Nanobody mutations against a YwqK family antitoxin

The target was a bacterial toxin-antitoxin system YwqK family antitoxin.

Target sequence: MKKLLLLFALFTGLAALAQVNHSDTKGLKQGKWVKKYESGKKRYEGYFKNNIPVGTFIYYFEREGGIMSEIVYRGETGVGFAKAYHTNGIIQAEGLYKNQFRDSTWRYYDKQGTLTQSEEYAAGVLQGAQVTYYESGKLAEKKIFESGAQEGVWLRKWEDGKLRTKGLYENDKLNGECTYYDEVGKLLAKGSYKNDKKHGAWYYFEKNKVILKEEYRYGQLESETTYDAEEKE

Starting nanobody, numbered sequentially like the target: QVQLVESGGGLVQAGGSLRLSCAASGIIDSIGAFGWYRQAPGKERELVAGINLELDTTYYADSVKGRFTISRDNAKNTVYLQMNSLKPEDTAVYYCAAQDSSGPGSTYWGQGTQVTVSS

The predicted pose of the binder on its target:
Amino acid sequence: MKKLLLLFALFTGLAALAQVNHSDTKGLKQGKWVKKYESGKKRYEGYFKNNIPVGTFIYYFEREGGIMSEIVYRGETGVGFAKAYHTNGIIQAEGLYKNQFRDSTWRYYDKQGTLTQSEEYAAGVLQGAQVTYYESGKLAEKKIFESGAQEGVWLRKWEDGKLRTKGLYENDKLNGECTYYDEVGKLLAKGSYKNDKKHGAWYYFEKNKVILKEEYRYGQLESETTYDAEEKE
Amino acid sequence: QVQLVESGGGLVQAGGSLRLSCAASGIIDSIGAFGWYRQAPGKERELVAGINLELDTTYYADSVKGRFTISRDNAKNTVYLQMNSLKPEDTAVYYCAAQDSSGPGSTYWGQGTQVTVSS
């Protein structure tokens, strides 16, 4: 009698431990979860505790079947470090998720494993530097973001590190002085913007000499003066 | 390119409800998450509700838990925010955002819709 009741209790316990895709009586996801694509192929597998992702989640490409991404969660904090992969298995992206949104530094890579871009996030919003790299790994472009809007210095460099562009942004718009240079460090153009519109004098250069001056008022060209590059001979 | 268009904002008395809609169009196959953000005058933009399409999970800020519900119509690429028991503190411009899972710097924003809650 008691031996049979103990065996029954053990079987019910083992059945509960084998359960997947379980939600408790409060509707909270618990234990191992497996989701499939509509084709029936595995999409992801991982673990939940009270709807909170925990441990390692693995995501799969549908057609190739290989690992598309992995997220390793820190305890029950909602913070996870993610790695995403190209179909050839080389890293594509990595960074933190916090509350299911990108947070802190995210890095992106091409199919050869070369770093192409890095970004800073706060709660899924760009906050801080966004840097784009040449294939050589040298800095190509830097933007600064504040609450999702581009602010402050906009910088572009040639591959040898010479300045290519320096501009100013305010609230996602070019606003202030902007200067352009060629590959040998000679000035090409400079002027100012007001809310993405050219405003004031704009100077264009050839061989370090002004060849064109334009005068703008809120993006409207009002006058221009052309200079002969040989006048100082 | 992804375009997001918000609608459903307006003026409502405290305790009332509004339902915001965000219609997404363009090349949206790689969108992995949608979020509703709000920004009150002189304050930073804050995430109030999100839906992660890859994790099948939702997020709510503590200030709106139990009052706001995010949902999605998979067939129409539209994300909703049902806002109940509205308070004057919920007054803000509400923005829809979509995050591309395939590449860097691919957060798309709508132009926003004003929600004003009078006391």
């Amino acid at each position: 009698m008691k031996k049979l009741l103990l065996l029954f209790a053990l079987f019910t316990g083992l059945a509960a431990l084998a359960q997947v895709n379980h939600s408790d009586t409060k509707g909270l996801k618990q234990g191992k979860w497996v989701k499939k694509y509509e084709s029936g192929k595995k999409r992801y597998e991982g673990y939940f505790k009270n709807n909170i992702p925990v441990g390692t989640f693995i995501y799969y490409f549908e057609r190739e079947g290989g690992i598309m991404s992995e997220i390793v969660y820190r305890g029950e904090t909602g913070v996870g470090f993610a790695k995403a992969y190209h179909t050839n298995g080389i890293i594509q992206a990595e960074g933190l998720y916090k509350n299911q949104f990108r947070d802190s530094t995210w890095r992106y890579y091409d199919k050869q494993g070369t770093l192409t871009q890095s970004e800073e996030y706060a709660a899924g919003v760009l906050q801080g530097a966004q840097v784009t790299y040449y294939e050589s790994g040298k800095l190509a472009e830097k933007k600064i973001f504040e609450s999702g809007a581009q602010e402050g210095v906009w910088l572009r460099k040639w591959e040898d590190g010479k300045l290519r562009t320096k501009g100013l942004y305010e609230n996602d718009k070019l606003n202030g002085e902007c200067t352009y240079y060629d590959e040998v460090g000679k000035l090409l153009a400079k002027g100012s913007y007001k809310n993405d519109k050219k405003h004031g004098a704009w100077y264009y250069f050839e061989k370090n000499k002004v060849i064109l001056k334009e005068e703008y008022r809120y993006g409207q060209l009002e006058s221009e003066t052309t200079y002969d590059a040989e006048e100082k001979e | 390119q992804v375009q997001l268009v918000e609608s459903g904002g307006g003026l409502v008395q405290a305790g009332g409800s509004l339902r915001l809609s965000c219609a997404a169009s363009g090349i949206i196959d790689s969108i992995g998450a949608f979020g509703w953000y709000r920004q009150a005058p002189g304050k930073e933009r804050e995430l109030v509700a999100g839906i992660n399409l890859e994790l099948d999970t939702t997020y709510y800020a503590d200030s709106v838990k139990g009052r706001f519900t995010i949902s999605r119509d998979n067939a129409k690429n539209t994300v909703y925010l049902q806002m109940n028991s509205l308070k004057p503190e919920d007054t803000a411009v509400y923005y829809c955002a979509a995050q591309d899972s395939s590449g860097p710097g691919s957060t798309y924003w709508g132009q926003g819709t004003q929600v004003t809650v009078s006391s």

All structures and changes in affinity described here were computed predictions, not measurements.

Tyr59→Arg, in CDR2, decreased predicted affinity relative to the starting parent. The tyrosine had rested against the target's Asn99, and arginine kept that contact while adding a hydrogen bond. However, the pose shifted, and binder Asp56 lost its salt bridge to target Lys35 as another formed elsewhere. The flexible, charged side chain may have supported the loop less well than a ring.

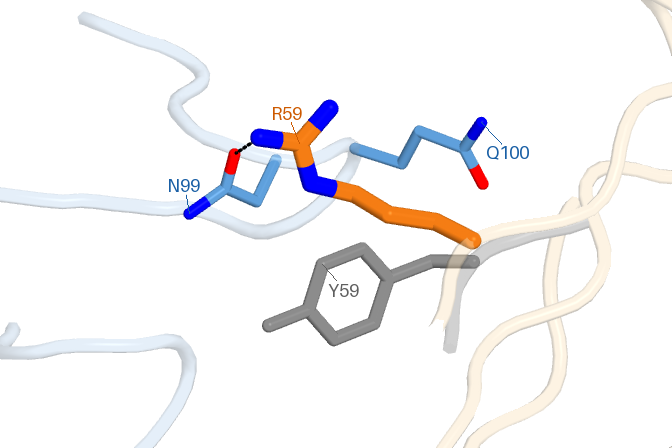
Tyr59→Arg beside target Asn99 and Gln100, with the old side chain in gray, the new one in orange and target residues in blue. Only one of the repeated predictions is pictured each time, with dashes for its possible hydrogen bonds; the description keeps to bonds found in a majority of the models.

Ser102→Asp, in CDR3, left predicted affinity essentially unchanged. Serine had only grazed the target's Gln92, and aspartate found no stable partner. Some CDR2 contacts were exchanged without net benefit, and the mutation was not kept.

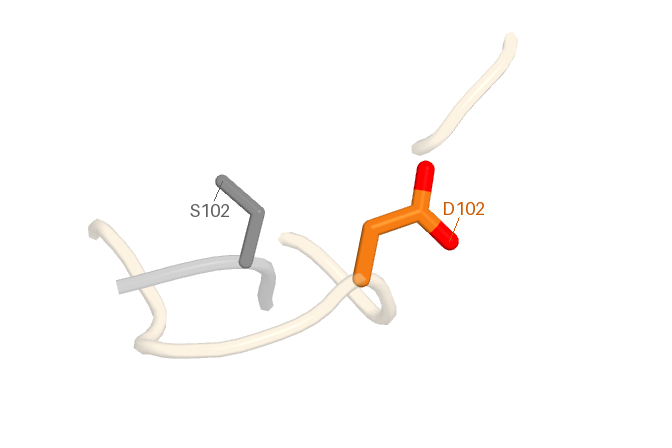
Ser102→Asp, with no target residue near enough to be drawn.

Predicted affinity increased with Gly103→Val, also in CDR3. Glycine had offered a backbone hydrogen bond to target Arg102. Valine made one to target Gln92 instead and settled against Ala84, Ala93 and Trp106, so the gain plausibly came from covering a nonpolar patch that glycine could not reach. In CDR2, binder Glu54 engaged target Arg43 and Tyr44, while the Asp56 salt bridge was lost. This mutant became the parent.

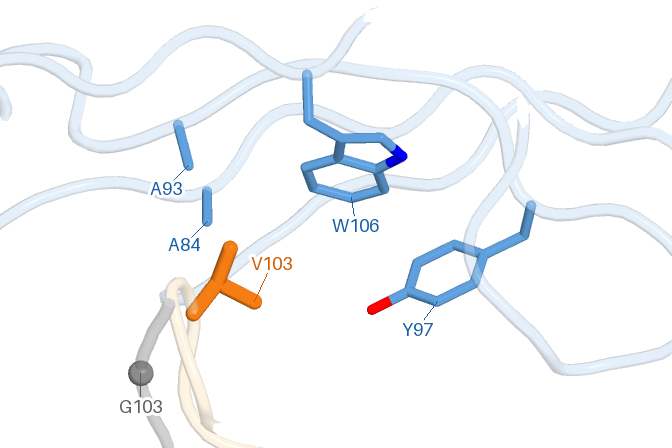
Gly103→Val near target Ala84, Ala93, Tyr97 and Trp106, with the old binder overlaid on the new pose.

Ala33→Pro, in CDR1, brought a further increase in predicted affinity. Alanine had scarcely reached the target's Phe101, whereas proline lay against both Phe101 and Gln100. Proline rings pair well with aromatic side chains and also restrict the backbone, and either property could have helped. Binder Glu54 gained a salt bridge to target Lys35 as well. The proline was carried forward with Val103.

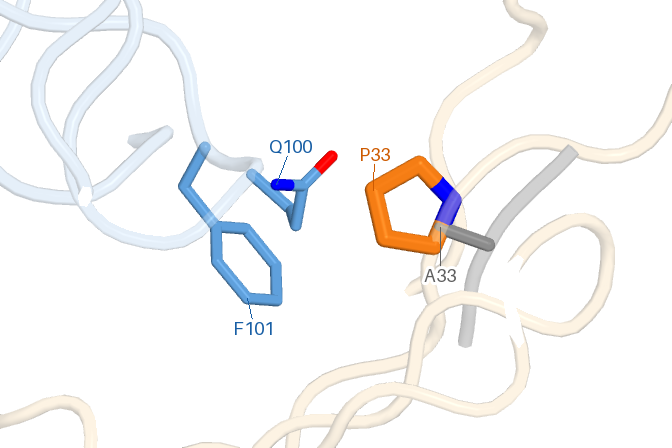
Ala33→Pro next to target Gln100 and Phe101.

With Glu54→Gln, in CDR2, predicted affinity decreased. The parent's glutamate formed salt bridges with target Lys35 and Arg43 and a backbone hydrogen bond to Tyr44. Glutamine, similar in size but neutral, made only marginal contact with these residues. The negative charge therefore seemed to be what held this position against the basic patch, and glutamate stayed.

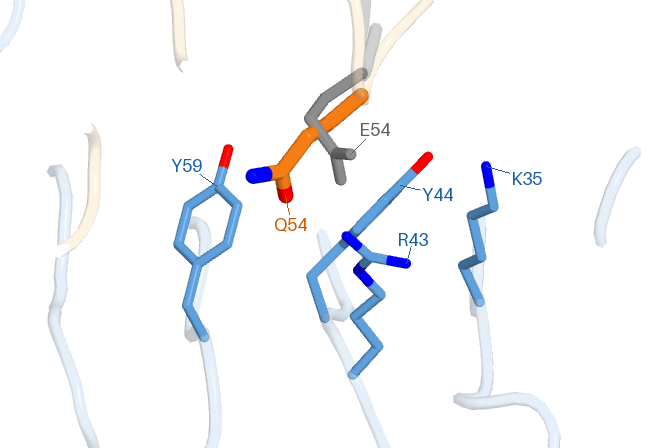
Glu54→Gln among target Lys35, Arg43, Tyr44 and Tyr59.

Asp56→Ile, in the same loop, caused a large decrease in predicted affinity. The mutant could not be placed on the target with confidence, although the parent's aspartate did little more than brush target Lys29. So slight a contact did not explain the result. One possibility was that aspartate supported a CDR2 turn that a branched, hydrophobic residue could not.

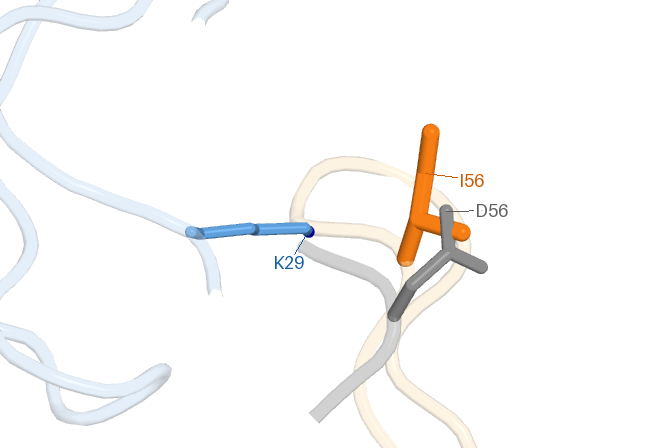
Asp56→Ile near target Lys29.

Leu55→Arg, between those acidic CDR2 residues, decreased predicted affinity sharply. Leucine sat against the target's Tyr44, Phe48 and Phe57, with its backbone hydrogen-bonded to Lys29. Arginine preserved these contacts and added hydrogen bonds to target Tyr59 and Tyr73. Those bonds probably could not repay the cost of placing a long, charged side chain in an aromatic pocket.

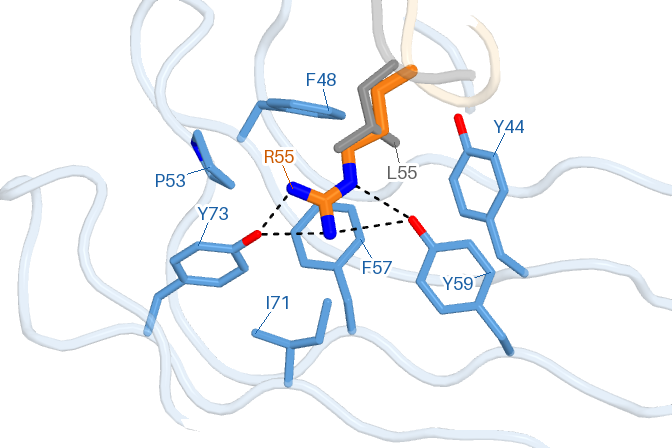
Leu55→Arg among target Tyr44, Phe48, Pro53, Phe57, Tyr59, Ile71 and Tyr73.

Tyr59→His made no appreciable difference to predicted affinity. Like the binder's original tyrosine, histidine leaned on target Asn99, and it also formed a hydrogen bond there. Arginine had made such a bond too, so that bond appeared to be worth little, while a flat ring may have suited the position better than a long cation. The parent kept tyrosine.

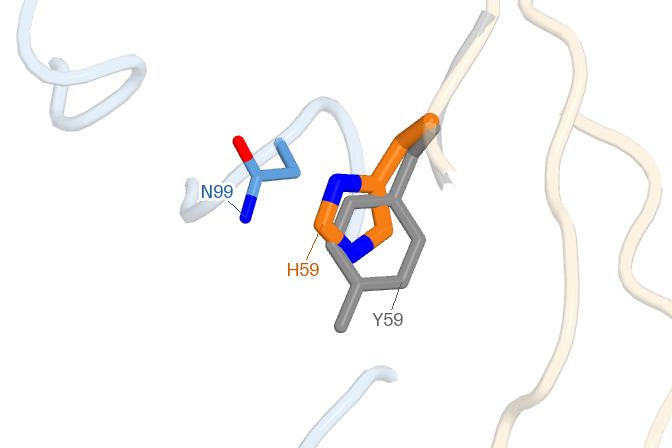
Tyr59→His beside target Asn99.

Thr57→Ile, in CDR2, increased predicted affinity. Threonine had contacted the target's Pro53, and isoleucine extended this to Lys29, Phe48 and Gln100, with no other change noted at the interface. Isoleucine retains threonine's branched shape but is larger and lacks the hydroxyl, which likely suited the nonpolar surface bordering the pocket for binder Leu55. It joined Pro33 and Val103 in the parent.

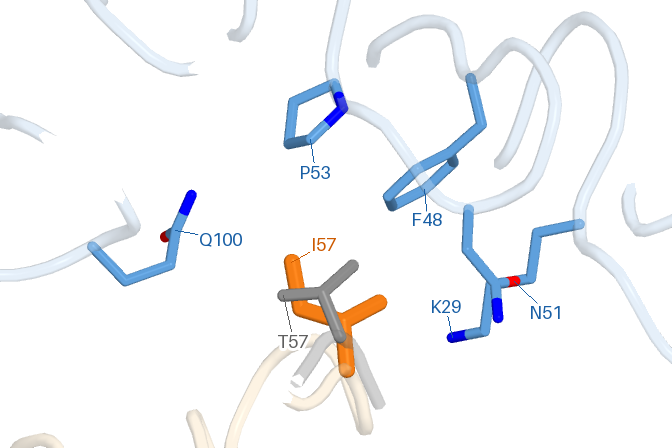
Thr57→Ile with target Lys29, Phe48, Asn51, Pro53 and Gln100.

Predicted affinity decreased with Leu55→Phe. Phenylalanine maintained leucine's backbone bond to target Lys29 and its contacts with Tyr44, Phe48 and Phe57, and it also reached target Tyr59. The contacts alone gave no reason for the decrease, though a rigid ring may have fitted the pocket less comfortably. Leucine was retained.

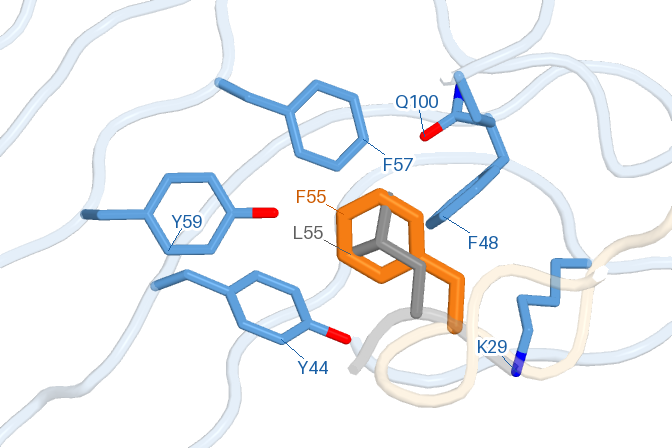
Leu55→Phe surrounded by target Lys29, Tyr44, Phe48, Phe57, Tyr59 and Gln100.

Leu55→Trp also decreased predicted affinity. Beyond leucine's contacts, tryptophan touched target Pro53, Tyr73 and Gln100 and hydrogen-bonded to target Tyr59. Meanwhile, binder Ile57 lost its hold on Pro53 and Gln100. The bulky indole appeared to take over surface that its neighbor had already covered well.

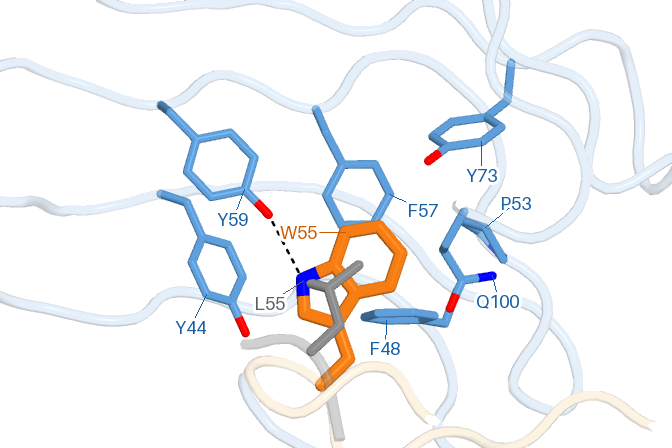
Leu55→Trp amid target Tyr44, Phe48, Pro53, Phe57, Tyr59, Tyr73 and Gln100.

Gly35→Tyr, in CDR1, produced a steep decrease in predicted affinity. Glycine had been just within reach of target Phe101, while tyrosine pressed against it and hydrogen-bonded to the backbone of Gln100. In exchange, binder Pro33 lost Phe101, Glu54 lost its salt bridge to Lys35, and Val103 lost Gln92. Losses across all the binding loops suggested that the ring had wedged into space needed for a close fit, so glycine remained.

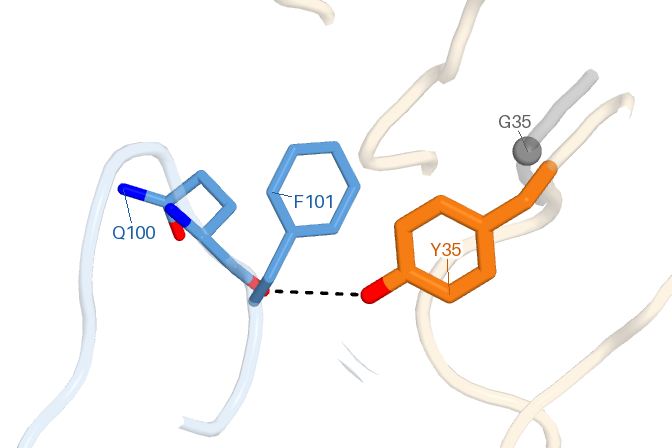
Gly35→Tyr against target Gln100 and Phe101.

Predicted affinity held about steady with Val103→Ile. In this parent, valine lay against target Gln92, Ala93 and Tyr108. Isoleucine kept these partners, reached Ala84 and formed a backbone hydrogen bond to Gln92. The patch seemed to accept either branched residue without rewarding the extra carbon, and valine was kept.

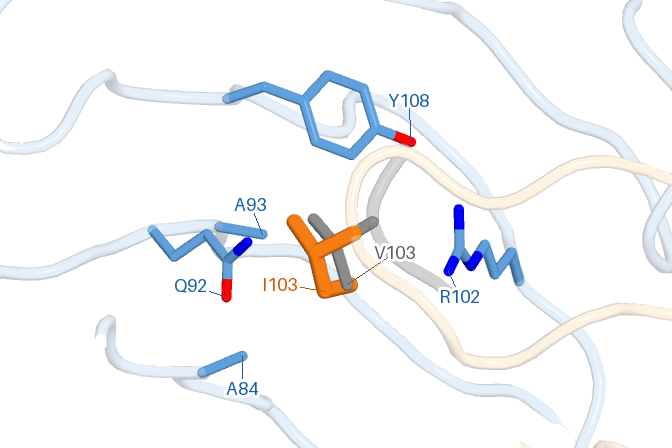
Val103→Ile near target Ala84, Gln92, Ala93, Arg102 and Tyr108.

Leu55→Gly led to a large decrease in predicted affinity. Leucine's contacts with the aromatic pocket and target Lys29 disappeared, and glycine made no lasting ones. The pose shifted, separating binder Asn52 from target Gln100 and Glu54 from Lys35, despite a new salt bridge between binder Asp56 and Lys29. Together with the larger substitutions, this suggested that leucine anchored CDR2 by filling the pocket without crowding it.

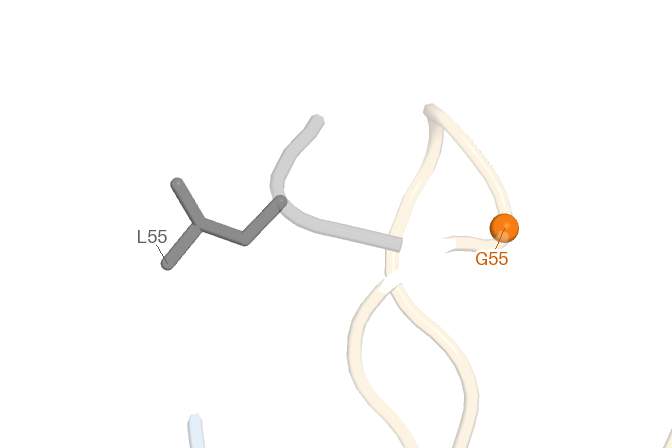
Leu55→Gly, with the old binder overlaid on the new pose and no target residue close enough to show.

The best design overall was Ala33→Pro/Thr57→Ile/Gly103→Val. Its interface was modelled with confidence, and its predicted affinity was greatly increased over that of the starting nanobody.

Final sequence: QVQLVESGGGLVQAGGSLRLSCAASGIIDSIGPFGWYRQAPGKERELVAGINLELDITYYADSVKGRFTISRDNAKNTVYLQMNSLKPEDTAVYYCAAQDSSVPGSTYWGQGTQVTVSS

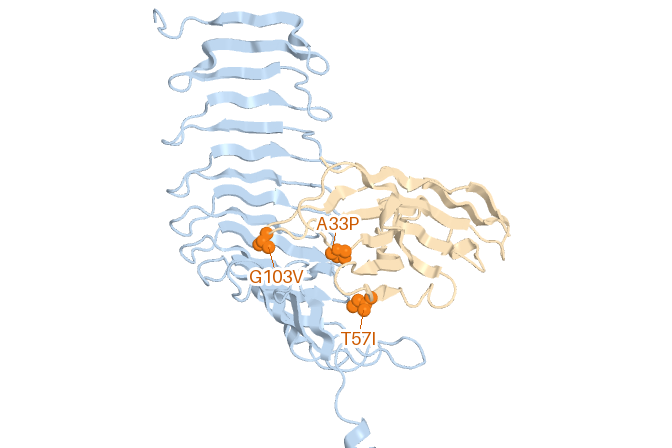
The final complex, with the target in pale blue, the binder in pale orange and the mutated side chains as orange spheres.

The predictions favored a binder that gripped this target through CDR2. That meant a medium-sized aliphatic residue, Leu55, in the target's Tyr44, Phe48 and Phe57 pocket, a branched hydrophobe, Ile57, over Phe48 and Pro53, and an acid, Glu54, facing Lys35 and Arg43. Elsewhere they favored proline at binder position 33 against target Phe101, valine or isoleucine at 103 against Gln92, Ala93 and Tyr108, and tyrosine or histidine at 59 beside Asn99. Binder framework residues Tyr37, Leu47 and Trp109 also contacted the target around Phe101, Ala123 and Val125, but their importance was not tested.

The predictions weighed against removing the binder's charge at position 54, putting a charged, aromatic or absent side chain at 55, replacing Asp56 with isoleucine, placing arginine at 59, or filling the space at Gly35 with a large ring. Modest nonpolar additions at underfilled positions gave the predicted gains, whereas extra hydrogen bonds and bulk at already well-fitted positions did not.